Target: protein-export protein SecB, from a Rhodospirillaceae bacterium.

Target sequence: MADTTQEGIDGEAKEDQTLLSTPPIDITHQYIKDLSFENPQSPQFIVEADATPQISIQVNANAAPLGDRRFEVILFLIARAEHEGQAVFIAELQYGAHVIVGDVEDEVVQPLLFIETPRLLFPFARQILSNVVREGGFPPLLMAPVDFLDMYAQGISVAQDEDENKQIDGC

Starting binder, a nanobody (VHH): QVQLQESGGGLVQAGGSLRLSCAASGSINSSNPIGWYRQAPGKQREFVAISFLEYTSLAGSVKGRFTISRDNAKNTVYLQMNSLEPEDTAVYYCNVQYNNTQYWGQGTQVTVSA

Every structure and every binding effect described here is computed by a model; none has been measured in an experiment.

## Round 1: Ser27→Pro

Ser27 sits in the binder's first binding loop, CDR1 (numbers simply count along each chain as shown). It makes only marginal contact with the target's Glu105. The replacement puts a rigid proline there.

The modelled interaction stays about level, so the starting design remains the running best. Pro27 has no lasting contact with the target, and Gln97 in CDR3 no longer touches the target's Pro111. With so little contact at position 27 to begin with, there is probably little to gain or lose.

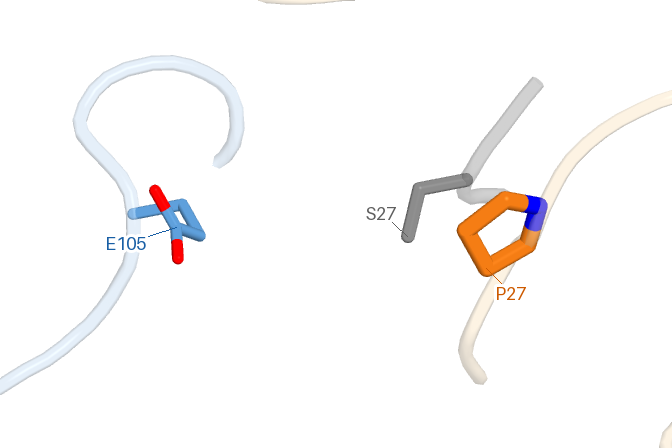
Close-up of Ser27→Pro near the target's Glu105, with the old side chain in gray, the new one in orange and the target in blue. Dashes in these pictures mark polar contacts in a single prediction; the text follows the consensus of the predictions, so the two can differ.

## Round 2: Tyr55→Phe

Tyr55, in CDR2, lies against the target's Arg119, a helix residue. Phenylalanine keeps the aromatic ring and drops only the hydroxyl.

The modelled interaction gets much weaker, and the running best is unchanged. The model no longer finds a dependable placement for the binder, so there are no new contacts to read. Since the hydroxyl is the only thing removed, it probably matters beside the charged Arg119.

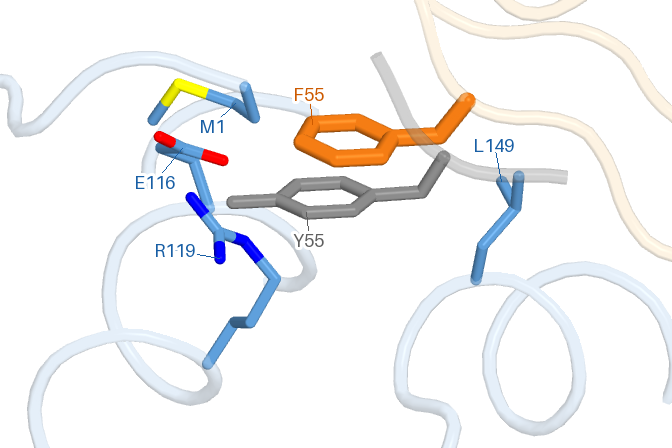
Close-up of Tyr55→Phe with the target's Met1, Glu116, Arg119 and Leu149.

## Round 3: Asn99→Leu

Asn99, in CDR3, rests against Glu107 on a target helix. Leucine swaps its polar side chain for a greasy one.

This time the modelled interaction gets weaker, a plain loss though not a collapse, and the replacement is dropped. Leu99 still touches Glu107, while Gln97 loses its contact with the target's Pro111. A likely reason is that an oily side chain has little to offer a charged glutamate.

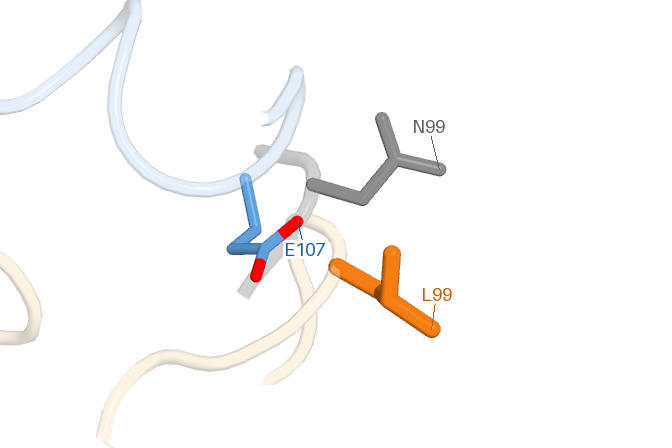
Close-up of Asn99→Leu beside the target's Glu107.

## Round 4: Asn99→Gly

The same position is tried again on the starting design, where Asn99 lies against the target's Glu107. Glycine removes the side chain altogether.

The modelled interaction gets stronger, and Gly99 is carried forward in the new running best. The side-chain contact gives way to a hydrogen bond between the backbone of Gly99 and the backbone of Glu107. Having no side chain probably lets the two backbones come close enough to pair.

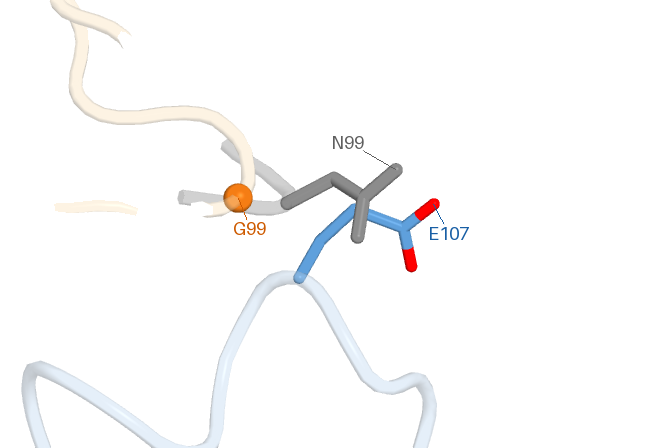
Close-up of Asn99→Gly beside the target's Glu107.

## Round 5: Asn95→Met with Tyr98→His

Two CDR3 residues change together. Asn95 only grazes the target's Ile156, whereas Tyr98 lies against Glu107. Methionine makes the first site greasier; histidine gives the second a smaller, more polar ring.

There is no real change in the modelled interaction, and the running best stays as it is. Met95 still only grazes Ile156, and His98 still rests on Glu107. Elsewhere the binder's Gln44 and Trp104 gain contacts with the target's Asp161 and Gln160, while Pro33, Ile50 and Gln102 lose theirs with Tyr152. These gains and losses may offset each other, but the pair cannot be separated into two effects.

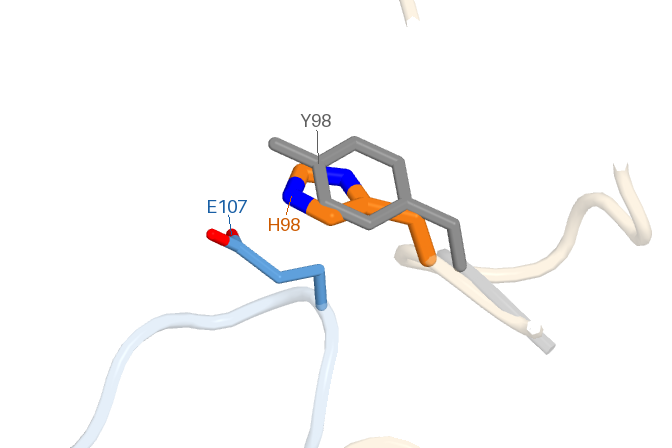
Close-up of Tyr98→His beside the target's Glu107.

## Round 6: Ser31→Met with Gln97→Trp

Ser31, in CDR1, touches the target's Val108. Gln97, in CDR3, lies against Pro111 and hydrogen-bonds to Tyr152. Both small or polar side chains are exchanged for large hydrophobic ones.

The modelled interaction gets stronger, and both replacements join the running best. Met31 now reaches Pro24, Val104 and Val108 on the target. Trp97 lies against Tyr152, without the old hydrogen bond or the contact with Pro111. The binder also shifts in its modelled position, and Pro33, Tyr37 and Arg45 each lose a contact. Added hydrophobic surface is a plausible source of the gain, but the two were never tried apart, so neither can claim it.

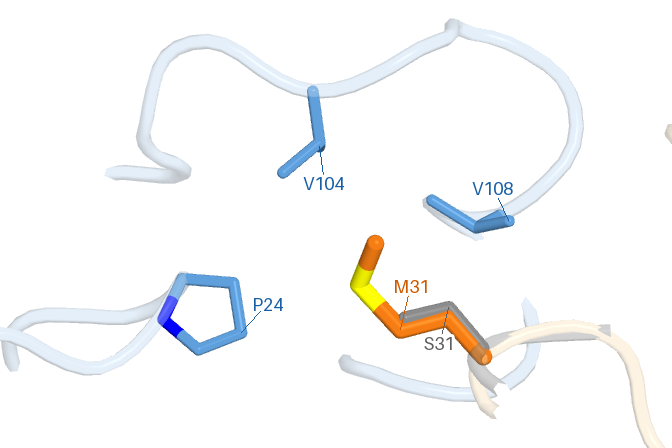
Close-up of Ser31→Met with the target's Pro24, Val104 and Val108.

## Round 7: Phe52→Met

Phe52, in CDR2, sits among Pro111, Ile115 and Leu149, a greasy patch on the target's helices. Methionine is also hydrophobic, but it is flexible and has no ring.

The modelled interaction gets much weaker, and Phe52 stays. The model gives no trustworthy placement for this variant. Hydrophobic character alone seems not to be enough here; the flat, rigid ring probably matters too.

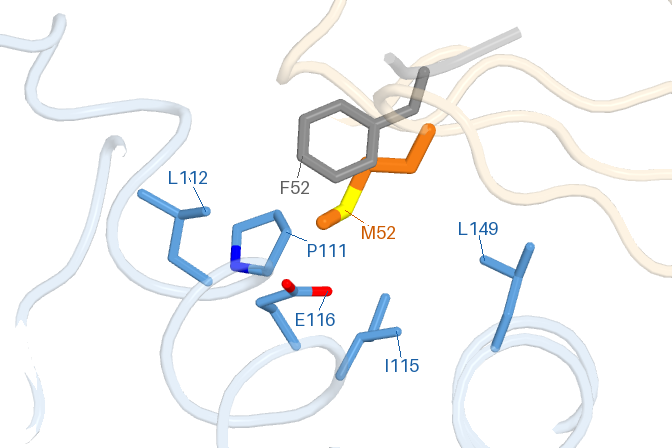
Close-up of Phe52→Met with the target's Pro111, Leu112, Ile115, Glu116 and Leu149.

## Round 8: Phe52→Ile with Leu53→Ile

Phe52, still lying against Pro111, Ile115 and Leu149, changes along with its neighbor Leu53, which makes only slight contact with the target's Glu116. Both become isoleucine, a branched hydrophobic residue.

Again the modelled interaction gets much weaker, and neither replacement is kept. No reliable placement emerges. Losing the ring at position 52 is the likelier cause, given how little Leu53 touches, though the pair leaves this unproven.

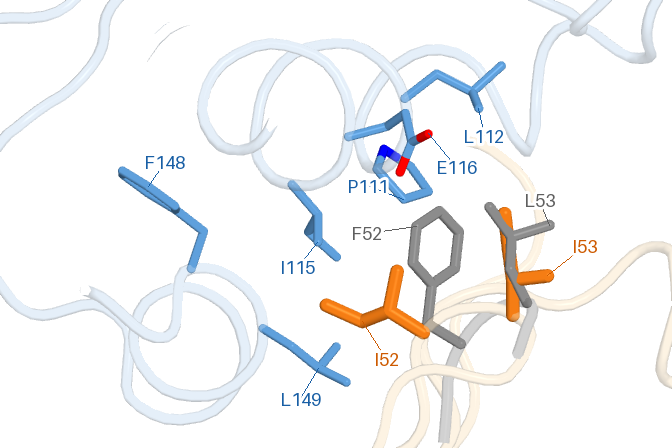
Close-up of Phe52→Ile and Leu53→Ile, laid onto the earlier design's pose, with the target's Pro111, Leu112, Ile115, Glu116, Phe148 and Leu149.

## Round 9: Ser57→Tyr

Ser57, in CDR2, hydrogen-bonds to the target's Asp147 and also touches Leu149 and Asp150. Tyrosine keeps a hydroxyl but places it at the end of a large ring.

A large drop follows: the modelled interaction gets much weaker, and Ser57 remains in the running best. The model cannot settle how this variant would sit. The site is probably too tight for such a bulky side chain.

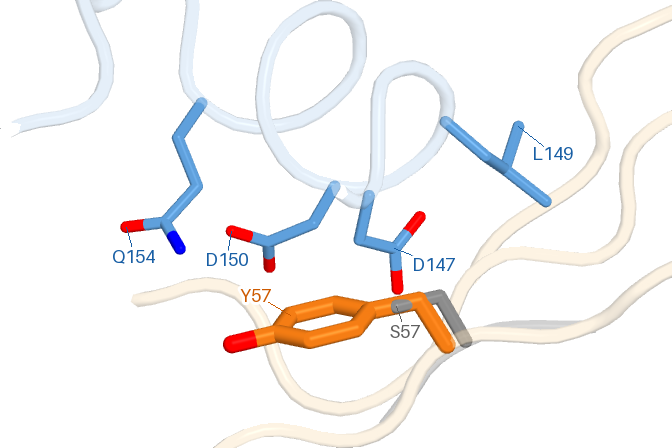
Close-up of Ser57→Tyr, laid onto the earlier design's pose, with the target's Asp147, Leu149, Asp150 and Gln154.

## Round 10: Phe52→Tyr

Position 52 comes up again, with Phe52 against the target's Pro111, Ile115 and Leu149. Tyrosine keeps the ring and adds a hydroxyl.

The modelled interaction holds about level, so the running best keeps Phe52. Tyr52 retains all three contacts and adds one with Glu116, which Tyr55 now touches as well, and the binder shifts somewhat. The shared aromatic ring probably explains why this swap is tolerated; the extra contacts bring no clear benefit.

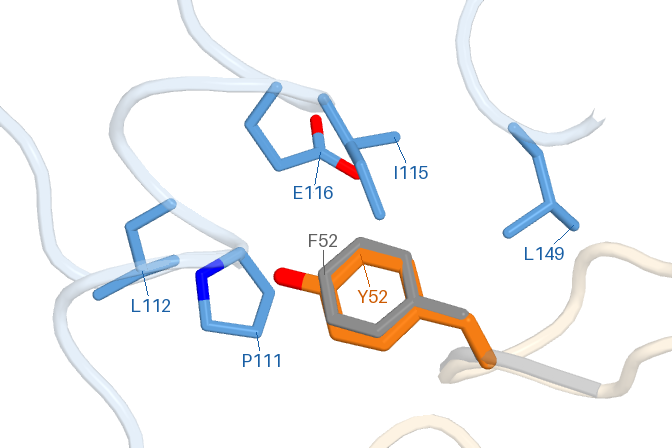
Close-up of Phe52→Tyr, with the old binder laid onto the new pose, and the target's Pro111, Leu112, Ile115, Glu116 and Leu149.

## Round 11: Phe52→Thr with Ser57→Ile

Two CDR2 contacts change at once. Phe52 covers the target's Pro111, Ile115 and Leu149; Ser57 hydrogen-bonds to Asp147 and touches Leu149 and Asp150. Threonine is small and partly polar, while isoleucine is greasy and cannot hydrogen-bond through its side chain.

The modelled interaction gets much weaker, and both replacements are discarded. The prediction offers no firm placement. The greasy and polar partners have in effect been exchanged, which probably suits neither site, but the round cannot say which change costs more.

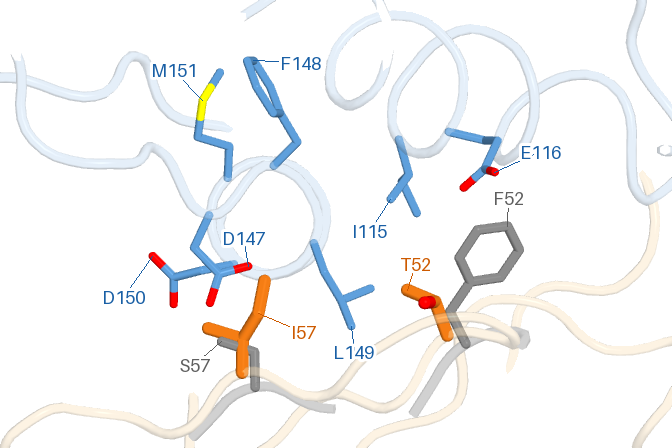
Close-up of Phe52→Thr and Ser57→Ile, laid onto the earlier design's pose, with the target's Ile115, Glu116, Asp147, Phe148, Leu149, Asp150 and Met151.

## Round 12: Asn32→Tyr

Asn32, in CDR1 next to Met31, makes only faint contact with the target's Glu107 and Val108. Tyrosine is larger and aromatic.

The modelled interaction gets stronger, and Tyr32 is carried forward. The new side chain lies firmly against Val108. A broad ring probably covers this hydrophobic valine better than a short polar side chain does.

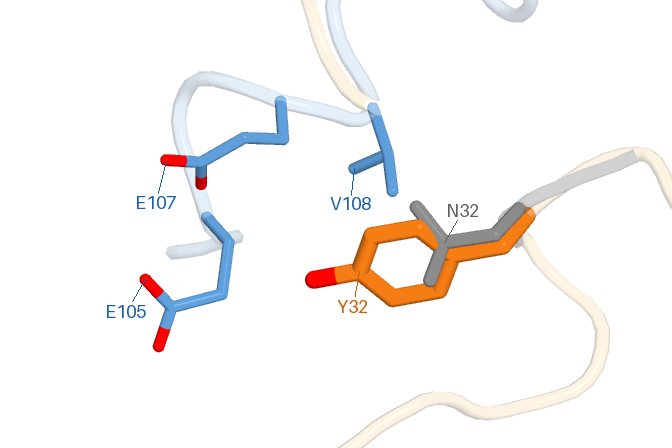
Close-up of Asn32→Tyr, with the old binder laid onto the new pose, and the target's Glu105, Glu107 and Val108.

## Round 13: Pro33→Tyr

One position along, Pro33 rests on the target's Pro111. The replacement again brings in a large aromatic residue.

Here the modelled interaction gets much weaker, and Pro33 stays in the running best. The model finds no convincing placement. The compact proline probably fits a space that a tyrosine overfills.

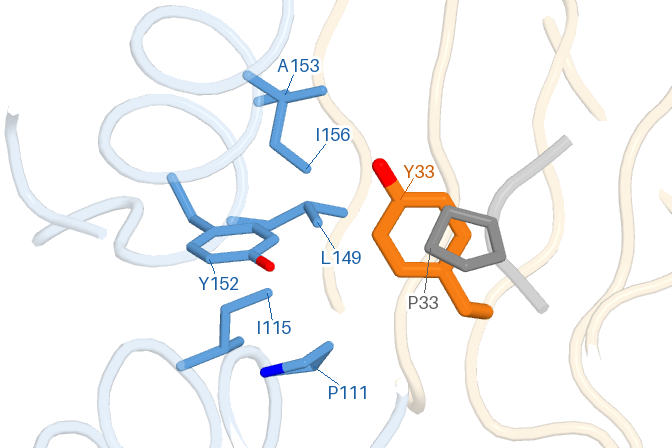
Close-up of Pro33→Tyr with the target's Pro111, Ile115, Leu149, Tyr152, Ala153 and Ile156.

## Round 14: Ile50→Trp

Ile50, in CDR2, touches Leu149 and Ala153 on one of the target's helices. Tryptophan is also hydrophobic but much larger.

The modelled interaction gets much weaker, so Ile50 is retained. No dependable placement results. Since both residues are hydrophobic, size is the likelier problem.

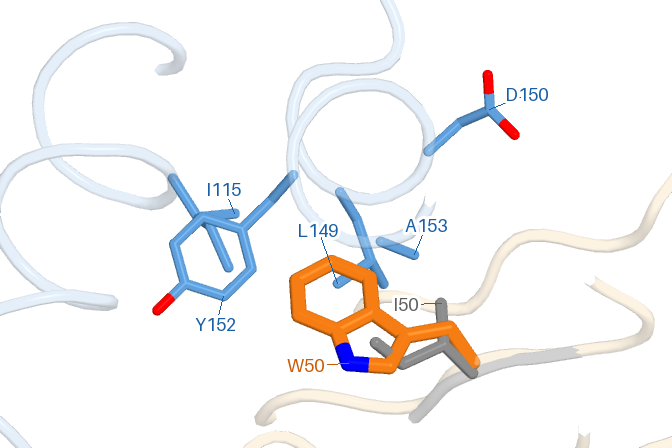
Close-up of Ile50→Trp, laid onto the earlier design's pose, with the target's Ile115, Leu149, Asp150, Tyr152 and Ala153.

## Round 15: Tyr55→Gly with Ser57→Glu

In the running best, Tyr55 both lies against the target's Arg119 and hydrogen-bonds to it. Ser57 keeps its hydrogen bond to Asp147 and its contacts with Leu149 and Asp150. Glycine strips away the first side chain; glutamate puts a negative charge at the second site.

The modelled interaction gets much weaker, and neither replacement is kept. Once more, the placement is unreliable. Glutamate probably repels the acidic Asp147 and Asp150, but the loss of Tyr55 could account for the drop just as well.

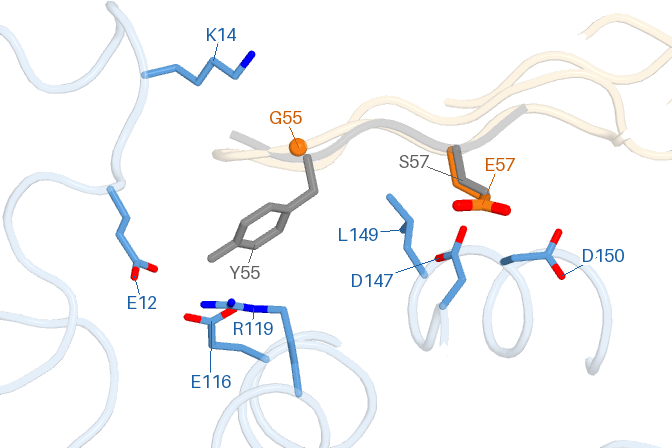
Close-up of Ser57→Glu and Tyr55→Gly, laid onto the earlier design's pose, with the target's Glu12, Lys14, Glu116, Arg119, Asp147, Leu149 and Asp150.

## Round 16: Phe52→Tyr

This replacement returns, now on a running best that includes Tyr32. Phe52 still touches the target's Pro111, Ile115 and Leu149.

The modelled interaction is again about level, and Phe52 stays. Tyr52 keeps the same three contacts, while Met31 gains one with Leu112 and Tyr55 one with Glu116. As before, the ring seems to be what counts, and the added hydroxyl makes no clear difference.

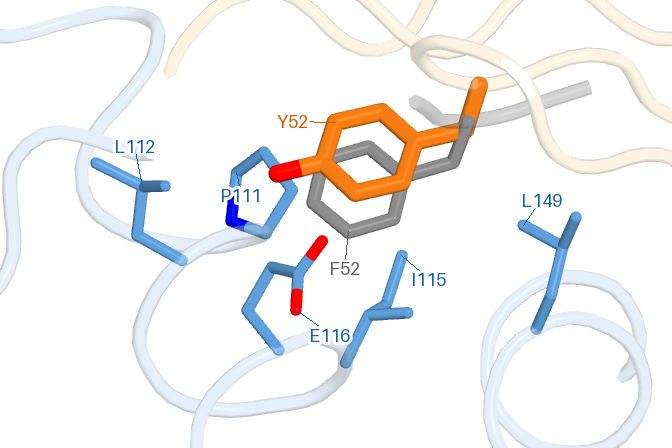
Close-up of Phe52→Tyr with the target's Pro111, Leu112, Ile115, Glu116 and Leu149.

## The overall best

The best design is the running best from round 12. It carries Ser31→Met, Asn32→Tyr, Gln97→Trp and Asn99→Gly, and its modelled interaction is much stronger than the starting design's.

Final sequence: QVQLQESGGGLVQAGGSLRLSCAASGSINSMYPIGWYRQAPGKQREFVAISFLEYTSLAGSVKGRFTISRDNAKNTVYLQMNSLEPEDTAVYYCNVWYGNTQYWGQGTQVTVSA

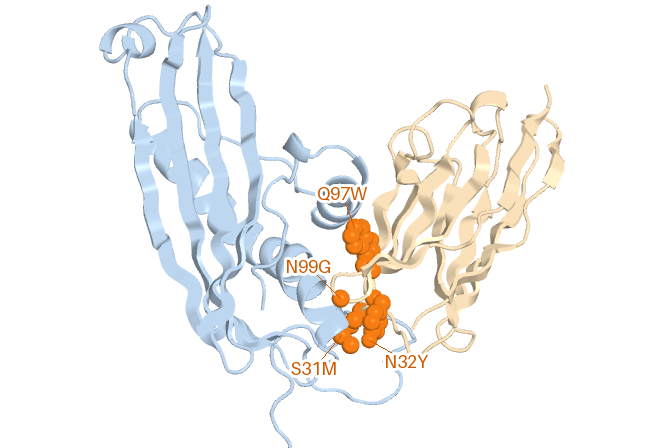
The whole final complex, with the target in pale blue, the binder in pale orange and the side chains that differ from the start as orange spheres.

## What this target wants from a binder

The predictions favor an aromatic ring at position 52, over the target's greasy patch of Pro111, Ile115 and Leu149. Phenylalanine and tyrosine do equally well; methionine fails alone, and isoleucine and threonine fail in pairs.

Position 55 favors a tyrosine with its hydroxyl, facing Arg119. Position 57 favors a small serine that can hydrogen-bond to Asp147. Tyrosine fails there alone; isoleucine and glutamate fail only alongside other changes, so the case against them is less certain.

Pro33 and Ile50 are best left as compact hydrophobic residues, although only one much larger replacement was tried at each.

Near Glu107, position 99 favors glycine, which allows backbone pairing; asparagine is weaker, and leucine weaker still. Near Val108, a tyrosine at position 32 helps. Methionine at 31 and tryptophan at 97 help as a pair, with their separate shares unknown.

Position 27 seems to matter little, and changing 95 and 98 together makes no clear difference. The main things to avoid are removing the ring at 52, losing the hydroxyl at 55 and forcing bulk into 33, 50 or 57. Extra hydrophobic size is expected to pay only where the target leaves room for it, as it seems to beside Val108.